The target is a translation initiation factor from an Acidobacteriota bacterium, possibly one domain of it: MADTKLVWTSDPEAAKQLRNEGKLETPKDVEPSKQTVRVALDRKRRAGKTVTVAAGFQHTPSTLEQVAKTLKKKCGSGGTAKDGEIEIQGDHAEKVAAELAKLGYRVKR
The binder is a nanobody, and this is the starting design: QVQLVESGGGLVQAGGSLRLSCAASESTLDDYTVGWFRQAPGPEREFVATILWVLGLTYYRNSVKGRFTISRDNAKNTVYLQMNNMKPEDTAVYYCAASERGGGRSEGEYAYWGQGTQVTVSS

Backbone model:
């Protein structure tokens, strides 16, 4: 019998289904100092609205949500975390990059 | 300014358990990384475990994984190192350390240090 191939996803509903089928490779938390995140502005999601996007996180969904909570608090803005990315409403790229660097991430703009 | 005080060191038989505590005074550790390091005769001070306080994210030296657990108690502003299944090679002075930035596995990344507490594991 062929070995079951494990896969990775950051989608919670897909992850639940794959876990039930025994096919999920759960993302693991990598130390901040051993991962690089990219911070950029994005205006394509809404007509003229700017969001700050931090991408490339290597974390479990739970850890990613905690990073997002920290960034939302420091920026005073709303935001979401999904698929190894964090979005913060508004133009906060400088502050997001600074706070992530303070947490120990390697940050690229 | 952060002042750190370790406690819980002592003598334990091989296979036994010990729990170290690191309490911070006059400051919250909310924005700190807290780590445990140890120094035995001969080798330099080596990394044991770290917790990034705000994220609860933990990392361990490979030789202690599965035996040691770092944790925090926000209400007491305290970090713990639970050491189970201890071995004679765990004998060392254990130091608690804190960094205002994301400290990793290198002692040079930590600005604040406790006085150290002796842990001795007898065979």
């Amino acid at each position: 019998m062929a070995d079951t191939k494990l896969v990775w996803t950051s989608d919670p509903e897909a992850a639940k289904q794959l876990r039930n089928e025994g096919k999920l490779e759960t993302p693991k938390d990598v130390e901040p100092s051993k991962q690089t995140v990219r911070v950029a502005l994005d205006r394509k999601r809404r007509a003229g609205k700017t969001v700050t996007v931090a991408a490339g996180f290597q974390h479990t969904p739970s850890t990613l949500e905690q990073v997002a909570k920290t960034l939302k608090k420091k920026c005073g803005s709303g935001g979401t975390a999904k698929d190894g990315e964090i979005e913060i409403q508004g133009d906060h790229a400088e502050k997001v990059a600074a706070e992530l660097a303070k947490l120990g991430y390697r940050v690229k703009r | 300014q952060v002042q750190l005080v370790e406690s819980g060191g002592g003598l334990v038989q091989a296979g036994g358990s010990l729990r170290l505590s690191c309490a911070a005074s006059e400051s919250t550790l909310d924005d700190y990384t807290v780590g445990w390091f140890r120094q035995a005769p001969g080798p330099e001070r080596e990394f044991v475990a770290t917790i990034l306080w705000v994220l609860g994210l933990t990392y361990y030296r490979n030789s202690v994984k599965g035996r040691f657990t770092i944790s925090r108690d926000n209400a007491k502003n305290t970090v713990y190192l639970q050491m189970n299944n201890m071995k004679p090679e765990d004998t060392a002075v254990y130091y608690c350390a804190a960094s205002e930035r994301g400290g990793g596995r290198s002692e040079g990344e930590y600005a604040y240090w406790g006085q150290g507490t002796q842990v001795t594991v007898s065979s």

Residues are counted sequentially along each chain, not by an antibody scheme. Both the structures and the binding outcomes below come from computation, not from the bench, so read every effect as a prediction.

The site on the target combines a loop (Asp29, Val30, Glu31, Pro32, Lys34) with helical residues (Gln66, Val67, Thr70, Lys73, Lys74, Glu99, Lys102, Leu103). In the binder's CDR1, Asp31 forms a salt bridge with target Lys74. In CDR2, Leu52 lies against Leu103, Leu55 against Gln66 and Val67, Leu57 against Asp29, Pro32 and Thr63, and Tyr59 against Val30, Glu31 and Pro32. In CDR3, Gly102 makes a backbone-to-backbone hydrogen bond with Lys102, while Arg105 packs against Glu31 and pairs with its charge, close to the like-charged Lys34.

The best design so far is called the baseline. Each mutant is compared with it, and replaces it only if predicted to bind better.

Start in CDR3 with Glu109→Asp. The old residue has no steady contact with the target, and the substitution keeps the negative charge on a shorter side chain. Does binding notice?

Prediction: computed binding is essentially unchanged, and the baseline stays. Asp109 has no steady target contact either, which probably explains the indifference.

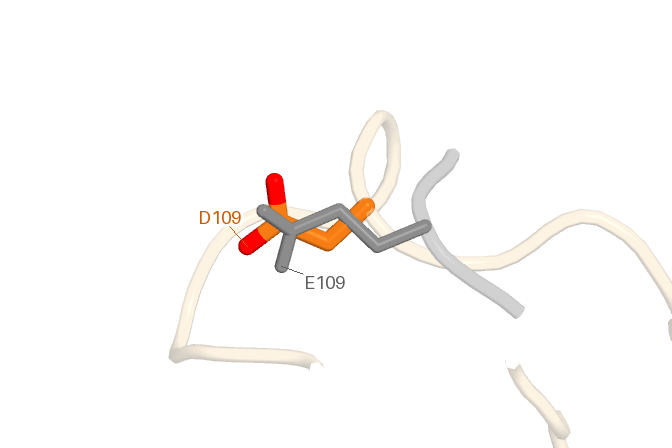
Close-up of Glu109→Asp, old side chain gray and new one orange, with no target residue near enough to be drawn. Each close-up shows one of several predicted models, with close polar atoms joined by dashes; only those that persist from model to model count as bonds in the text.

Now three substitutions together: Leu57→His, Gly102→Thr and Arg105→Lys. Leu57 touches target Asp29, Pro32 and Thr63; Gly102 supplies the backbone hydrogen bond to Lys102; Arg105 packs on and pairs with Glu31. What happens when all three change?

Prediction: the mutant is predicted to bind far worse, and the baseline stays. The model finds no trustworthy placement, so new contacts cannot be read. Swapping a greasy Leu for a more polar His may contribute, but the three effects cannot be separated here.

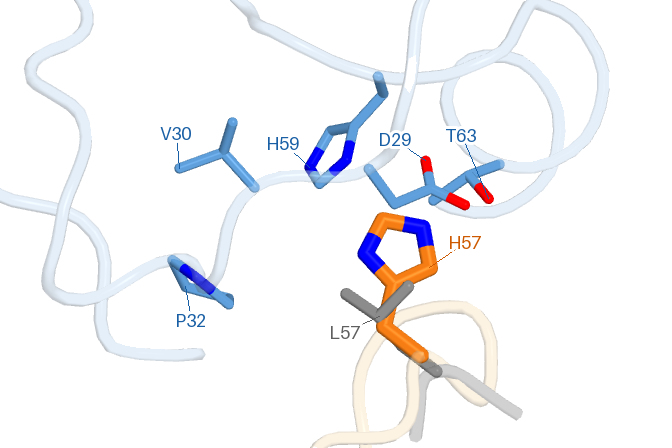
Close-up of Leu57→His, the variant laid onto the earlier pose, with target Asp29, Val30, Pro32, His59 and Thr63.

Next, CDR2 takes Leu52→Ile, Leu55→Ile and Thr58→Ala. Leu52 rests on target Leu103, Leu55 on Gln66 and Val67, and Thr58 on nothing steady. Can such modest changes matter?

Prediction: the modelled interface improves, and this mutant becomes the baseline. Ile52 now meets Pro32 rather than Leu103, Ile55 keeps Gln66 and Val67, and Ala58 still lacks a steady contact. Tyr59 loses its contact with Pro32. Both Ile residues preserve the nonpolar character, but the contacts do not show which substitution brings the gain.

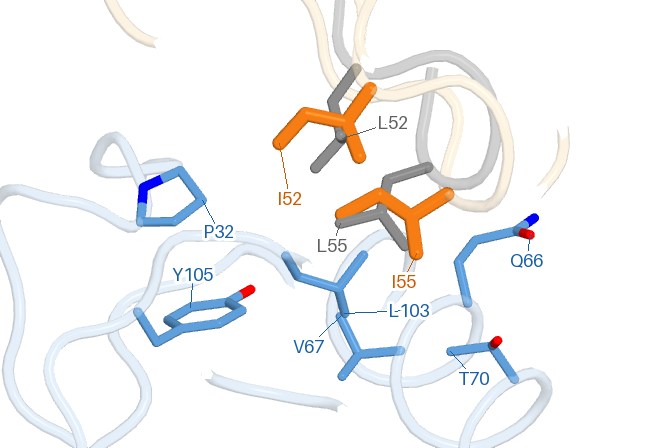
Close-up of Leu52→Ile and Leu55→Ile, with target Pro32, Gln66, Val67, Thr70, Leu103 and Tyr105.

Consider Arg101→Tyr in CDR3. Arg101 only grazes target Ala101 and Lys102. Would an aromatic ring serve better than a positive charge?

Prediction: predicted binding is about the same, so the baseline stays. Tyr101 makes only a light contact with Lys102. With so little touching before or after, the position probably has little influence.

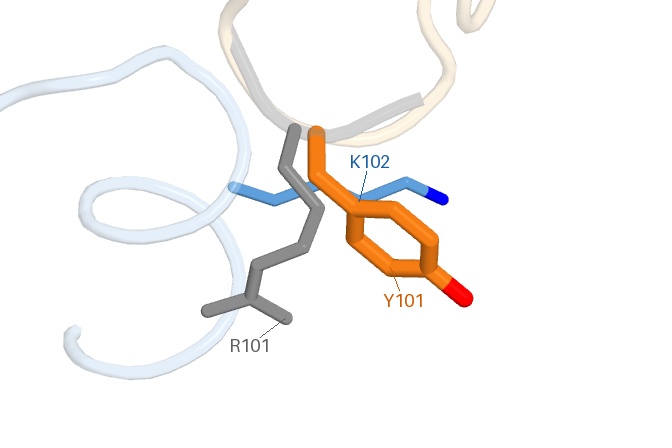
Close-up of Arg101→Tyr, with target Lys102.

Return to CDR2 for Ile55→Asn. Ile55 sits against target Gln66 and Val67. What does a polar amide do there?

Prediction: computed binding goes down sharply, and the baseline stays. No dependable pose emerges, so the new contacts are unknown. Asn is polar where the old side chain was greasy, a likely poor match for Val67.

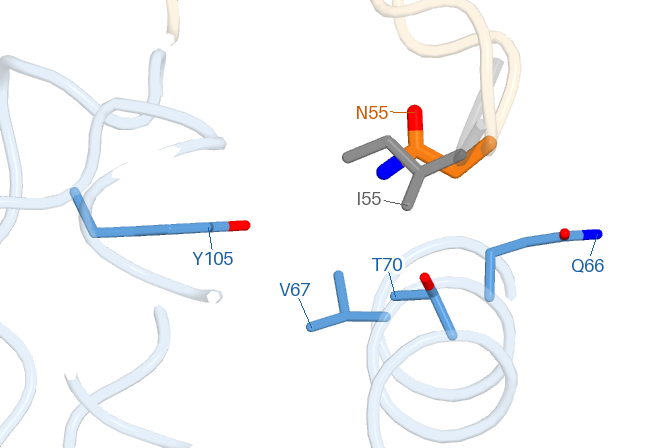
Close-up of Ile55→Asn, the variant laid onto the earlier pose, with target Gln66, Val67, Thr70 and Tyr105.

The same position can be tested more gently with Ile55→Val. The starting contacts are again Gln66 and Val67, but this side chain stays nonpolar and is slightly smaller. Is that close enough?

Prediction: the mutant is predicted to bind worse, and the baseline stays. Val55 still packs against Gln66 and Val67, so the loss probably reflects its smaller size rather than a missing partner.

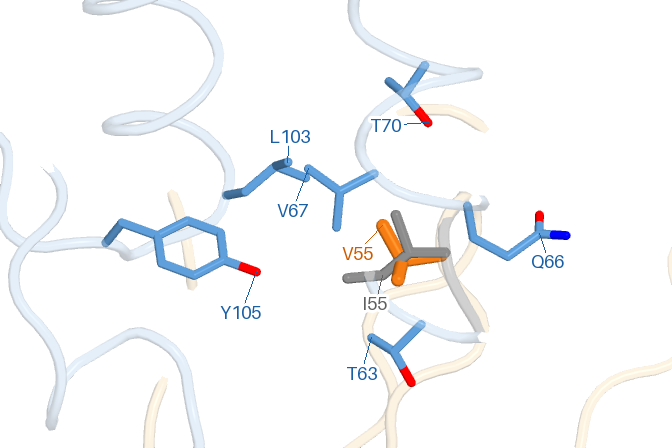
Close-up of Ile55→Val, with target Thr63, Gln66, Val67, Thr70, Leu103 and Tyr105.

What about Gly102→Asp in CDR3? Gly102 contributes a backbone-to-backbone hydrogen bond with target Lys102. Asp adds a negative side chain beside a positive residue.

Prediction: predicted binding is reduced, and the baseline stays. The backbone hydrogen bond survives, and Asp102 even gains packing against target Gly104. The contacts therefore do not explain the drop; perhaps a side chain of any size is costly where Gly had none.

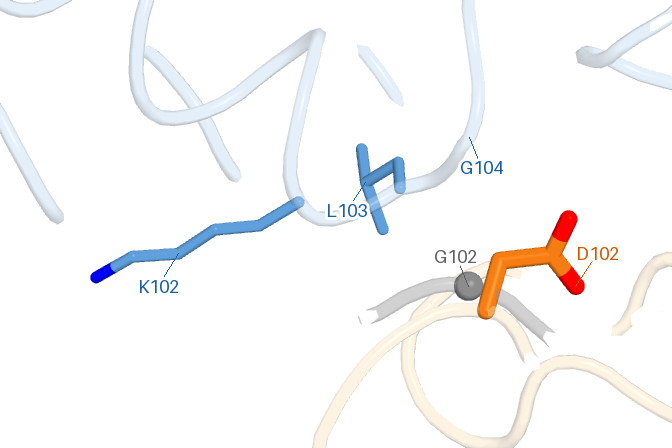
Close-up of Gly102→Asp, with target Lys102, Leu103 and Gly104.

Two loops change at once in the next mutant: Asp30→Leu in CDR1 and Ile52→Phe in CDR2. Asp30 lightly touches target Lys73, and Ile52 packs against Pro32. Would more hydrophobic surface help?

Prediction: the modelled interface deteriorates badly, and the baseline stays. The binder's placement is too uncertain to assign new contacts. Leu30 gives up a negative charge near a Lys, and Phe52 is bulkier than Ile; either could hurt, and this pair cannot say which does.

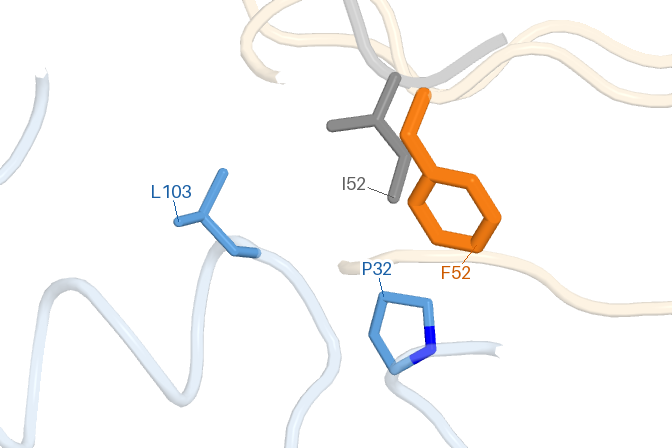
Close-up of Ile52→Phe, with target Pro32 and Leu103.

Another pair follows: Val54→Ala in CDR2 and Arg101→Lys in CDR3. Val54 packs on target Thr70, while Arg101 only skims Ala101 and Lys102. Does trimming one side chain and exchanging one positive charge for another pay off?

Prediction: computed binding goes up, and this mutant becomes the baseline. Ala54 lightly touches Gln66, Thr70 and Leu103, and Lys101 lightly touches Lys102. Neither contact is stronger than before, so the contacts leave the gain unexplained, and credit cannot be divided.

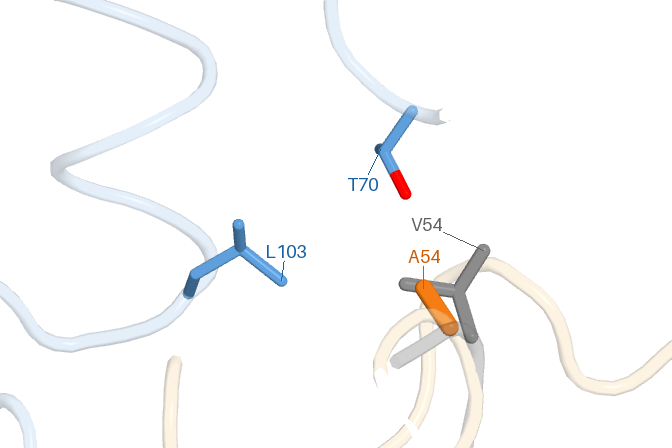
Close-up of Val54→Ala, with target Thr70 and Leu103.

In CDR1, take Thr33→Ala. Thr33 has no steady contact with the target, and the substitution removes a small polar group. Should anything change?

Prediction: the mutant is predicted to bind better and becomes the baseline. Ala33 has no steady target contact either. Any benefit is presumably indirect, arising within the binder, but the contacts do not reveal how.

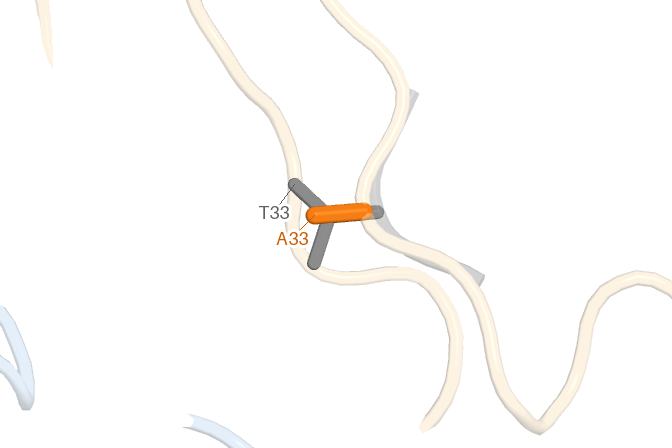
Close-up of Thr33→Ala, with no target residue near enough to be drawn.

Glu107→Ala in CDR3 removes a whole negative charge. Glu107 has no steady target contact. Is the charge missed?

Prediction: predicted binding is hardly altered, and the baseline stays. Ala107 also lacks a steady target contact, so the charge was probably doing little at this interface.

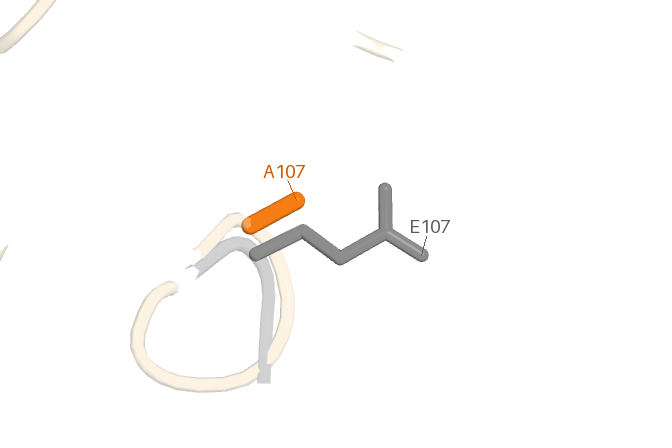
Close-up of Glu107→Ala, with no target residue near enough to be drawn.

Now Arg105→Tyr. Arg105 packs on target Glu31 and forms a salt bridge with it, though Lys34, also positive, is close by. Could a neutral aromatic ring do the job?

Prediction: the mutant is predicted to bind worse, and the baseline stays. Tyr105 hydrogen-bonds to Glu31 and packs on both Glu31 and Lys34. That is real contact, but the positive charge opposite Glu31 is gone, which likely accounts for the loss.

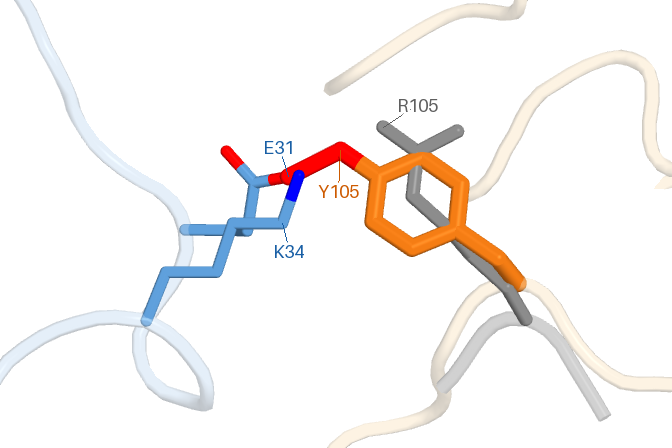
Close-up of Arg105→Tyr, with target Glu31 and Lys34.

Suppose the charge is kept instead, with Arg105→Lys, Ser106→Arg and Glu109→Asp together. Arg105 has the Glu31 contacts just described; Ser106 and Glu109 have no steady ones. Does this trio hold up?

Prediction: computed binding goes down, and the baseline stays. Lys105 retains the salt bridge with Glu31 and the nearby Lys34, but not the packing on Glu31. Arg106 and Asp109 make no steady target contact. The lost packing may matter, though the trio does not isolate it.

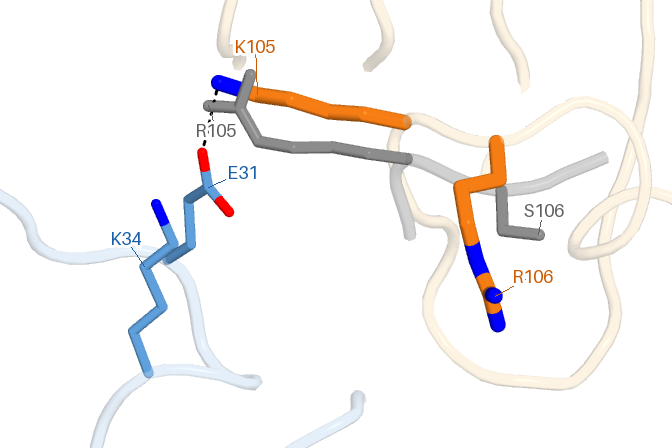
Close-up of Arg105→Lys and Ser106→Arg, with target Glu31 and Lys34.

Back in CDR2, Ile52→Leu exchanges two nonpolar side chains of equal size but different branching. Ile52 packs on target Pro32. Are they interchangeable?

Prediction: predicted binding is reduced, and the baseline stays. Leu52 also packs on Pro32, so the listed contact does not explain the result. The difference in side-chain shape is a plausible cause.

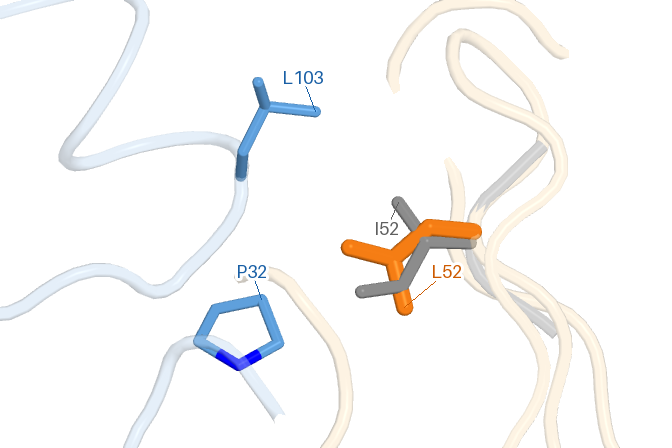
Close-up of Ile52→Leu, with target Pro32 and Leu103.

What does Arg105→Lys do alone? The old side chain both packs on and pairs with target Glu31, near Lys34.

Prediction: the mutant is predicted to bind far worse, and the baseline stays. Lys105 still forms the salt bridge, but the packing on Glu31 disappears. Charge alone seems insufficient; Arg's larger charged group probably suits this spot better.

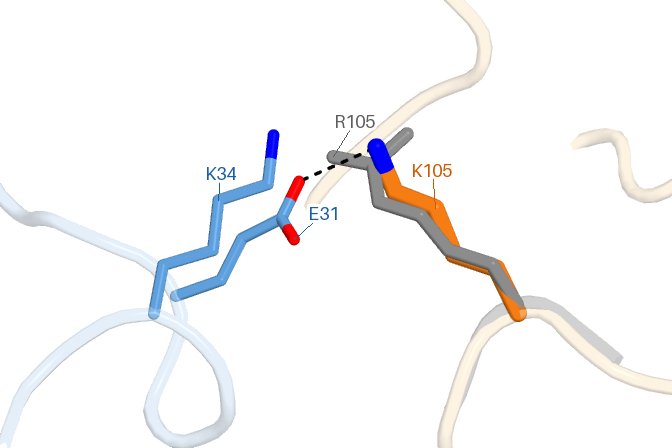
Close-up of Arg105→Lys, the old binder laid onto the new pose, with target Glu31 and Lys34.

Finally, pair Arg105→Lys with Lys101→Arg. Lys101 lightly touches target Lys102 and Gly104, while Arg105 has its usual Glu31 contacts. Does an Arg at 101 make up for losing one at 105?

Prediction: the modelled interface deteriorates, and the baseline stays. Arg101 only brushes Lys102, while Lys105 keeps the salt bridge, near Lys34, without the packing. An Arg at the lightly touching position evidently does not replace one facing Glu31.

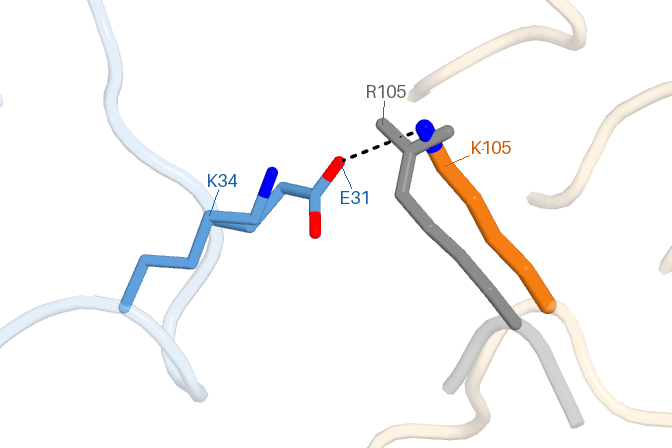
Close-up of Arg105→Lys, with target Glu31 and Lys34.

The overall best is therefore the baseline set by Thr33→Ala, which also carries Leu52→Ile, Val54→Ala, Leu55→Ile, Thr58→Ala and Arg101→Lys. It is predicted to bind far better than the starting design, through an interface modelled with moderate confidence: QVQLVESGGGLVQAGGSLRLSCAASESTLDDYAVGWFRQAPGPEREFVATIIWAIGLAYYRNSVKGRFTISRDNAKNTVYLQMNNMKPEDTAVYYCAASEKGGGRSEGEYAYWGQGTQVTVSS

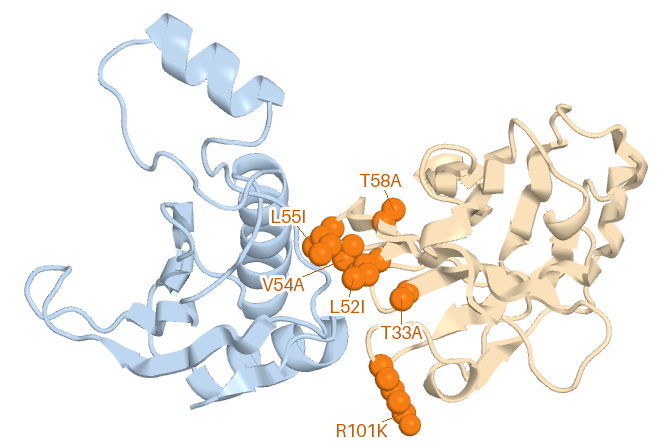
The whole final complex, target pale blue and binder pale orange, with side chains that differ from the start as orange spheres.

What does this target want from a binder? At 55, facing Gln66 and Val67, the predictions favor a nonpolar side chain that fills the space: Ile does better than Val, and far better than Asn. At 52, beside Pro32, they favor Ile over Leu; Phe fails only in company with another change. At 105, they favor Arg, which combines positive charge with packing on Glu31. Tyr lacks the charge, Lys lacks the packing, and every mutant carrying either does worse, though by varying amounts.

At 102, Gly is the safe choice: Asp alone lowers predicted binding even with the backbone hydrogen bond intact. Asp30 and Asp31 face Lys73 and Lys74 in the final model, so negative charge makes sense there, but Asp30 is changed only alongside Ile52 and Asp31 never is. Leu57 and Tyr59 also line the loop around Glu31 and Pro32; Leu57 is tested only within a trio, Tyr59 not at all.

Positions 101, 107 and 109 look tolerant. Small residues at 33, 54 and 58 accompany gains, but only the one at 33 is isolated. The predictions advise against polar groups at 55, side chains at 102, and giving up either the charge or the packing at 105.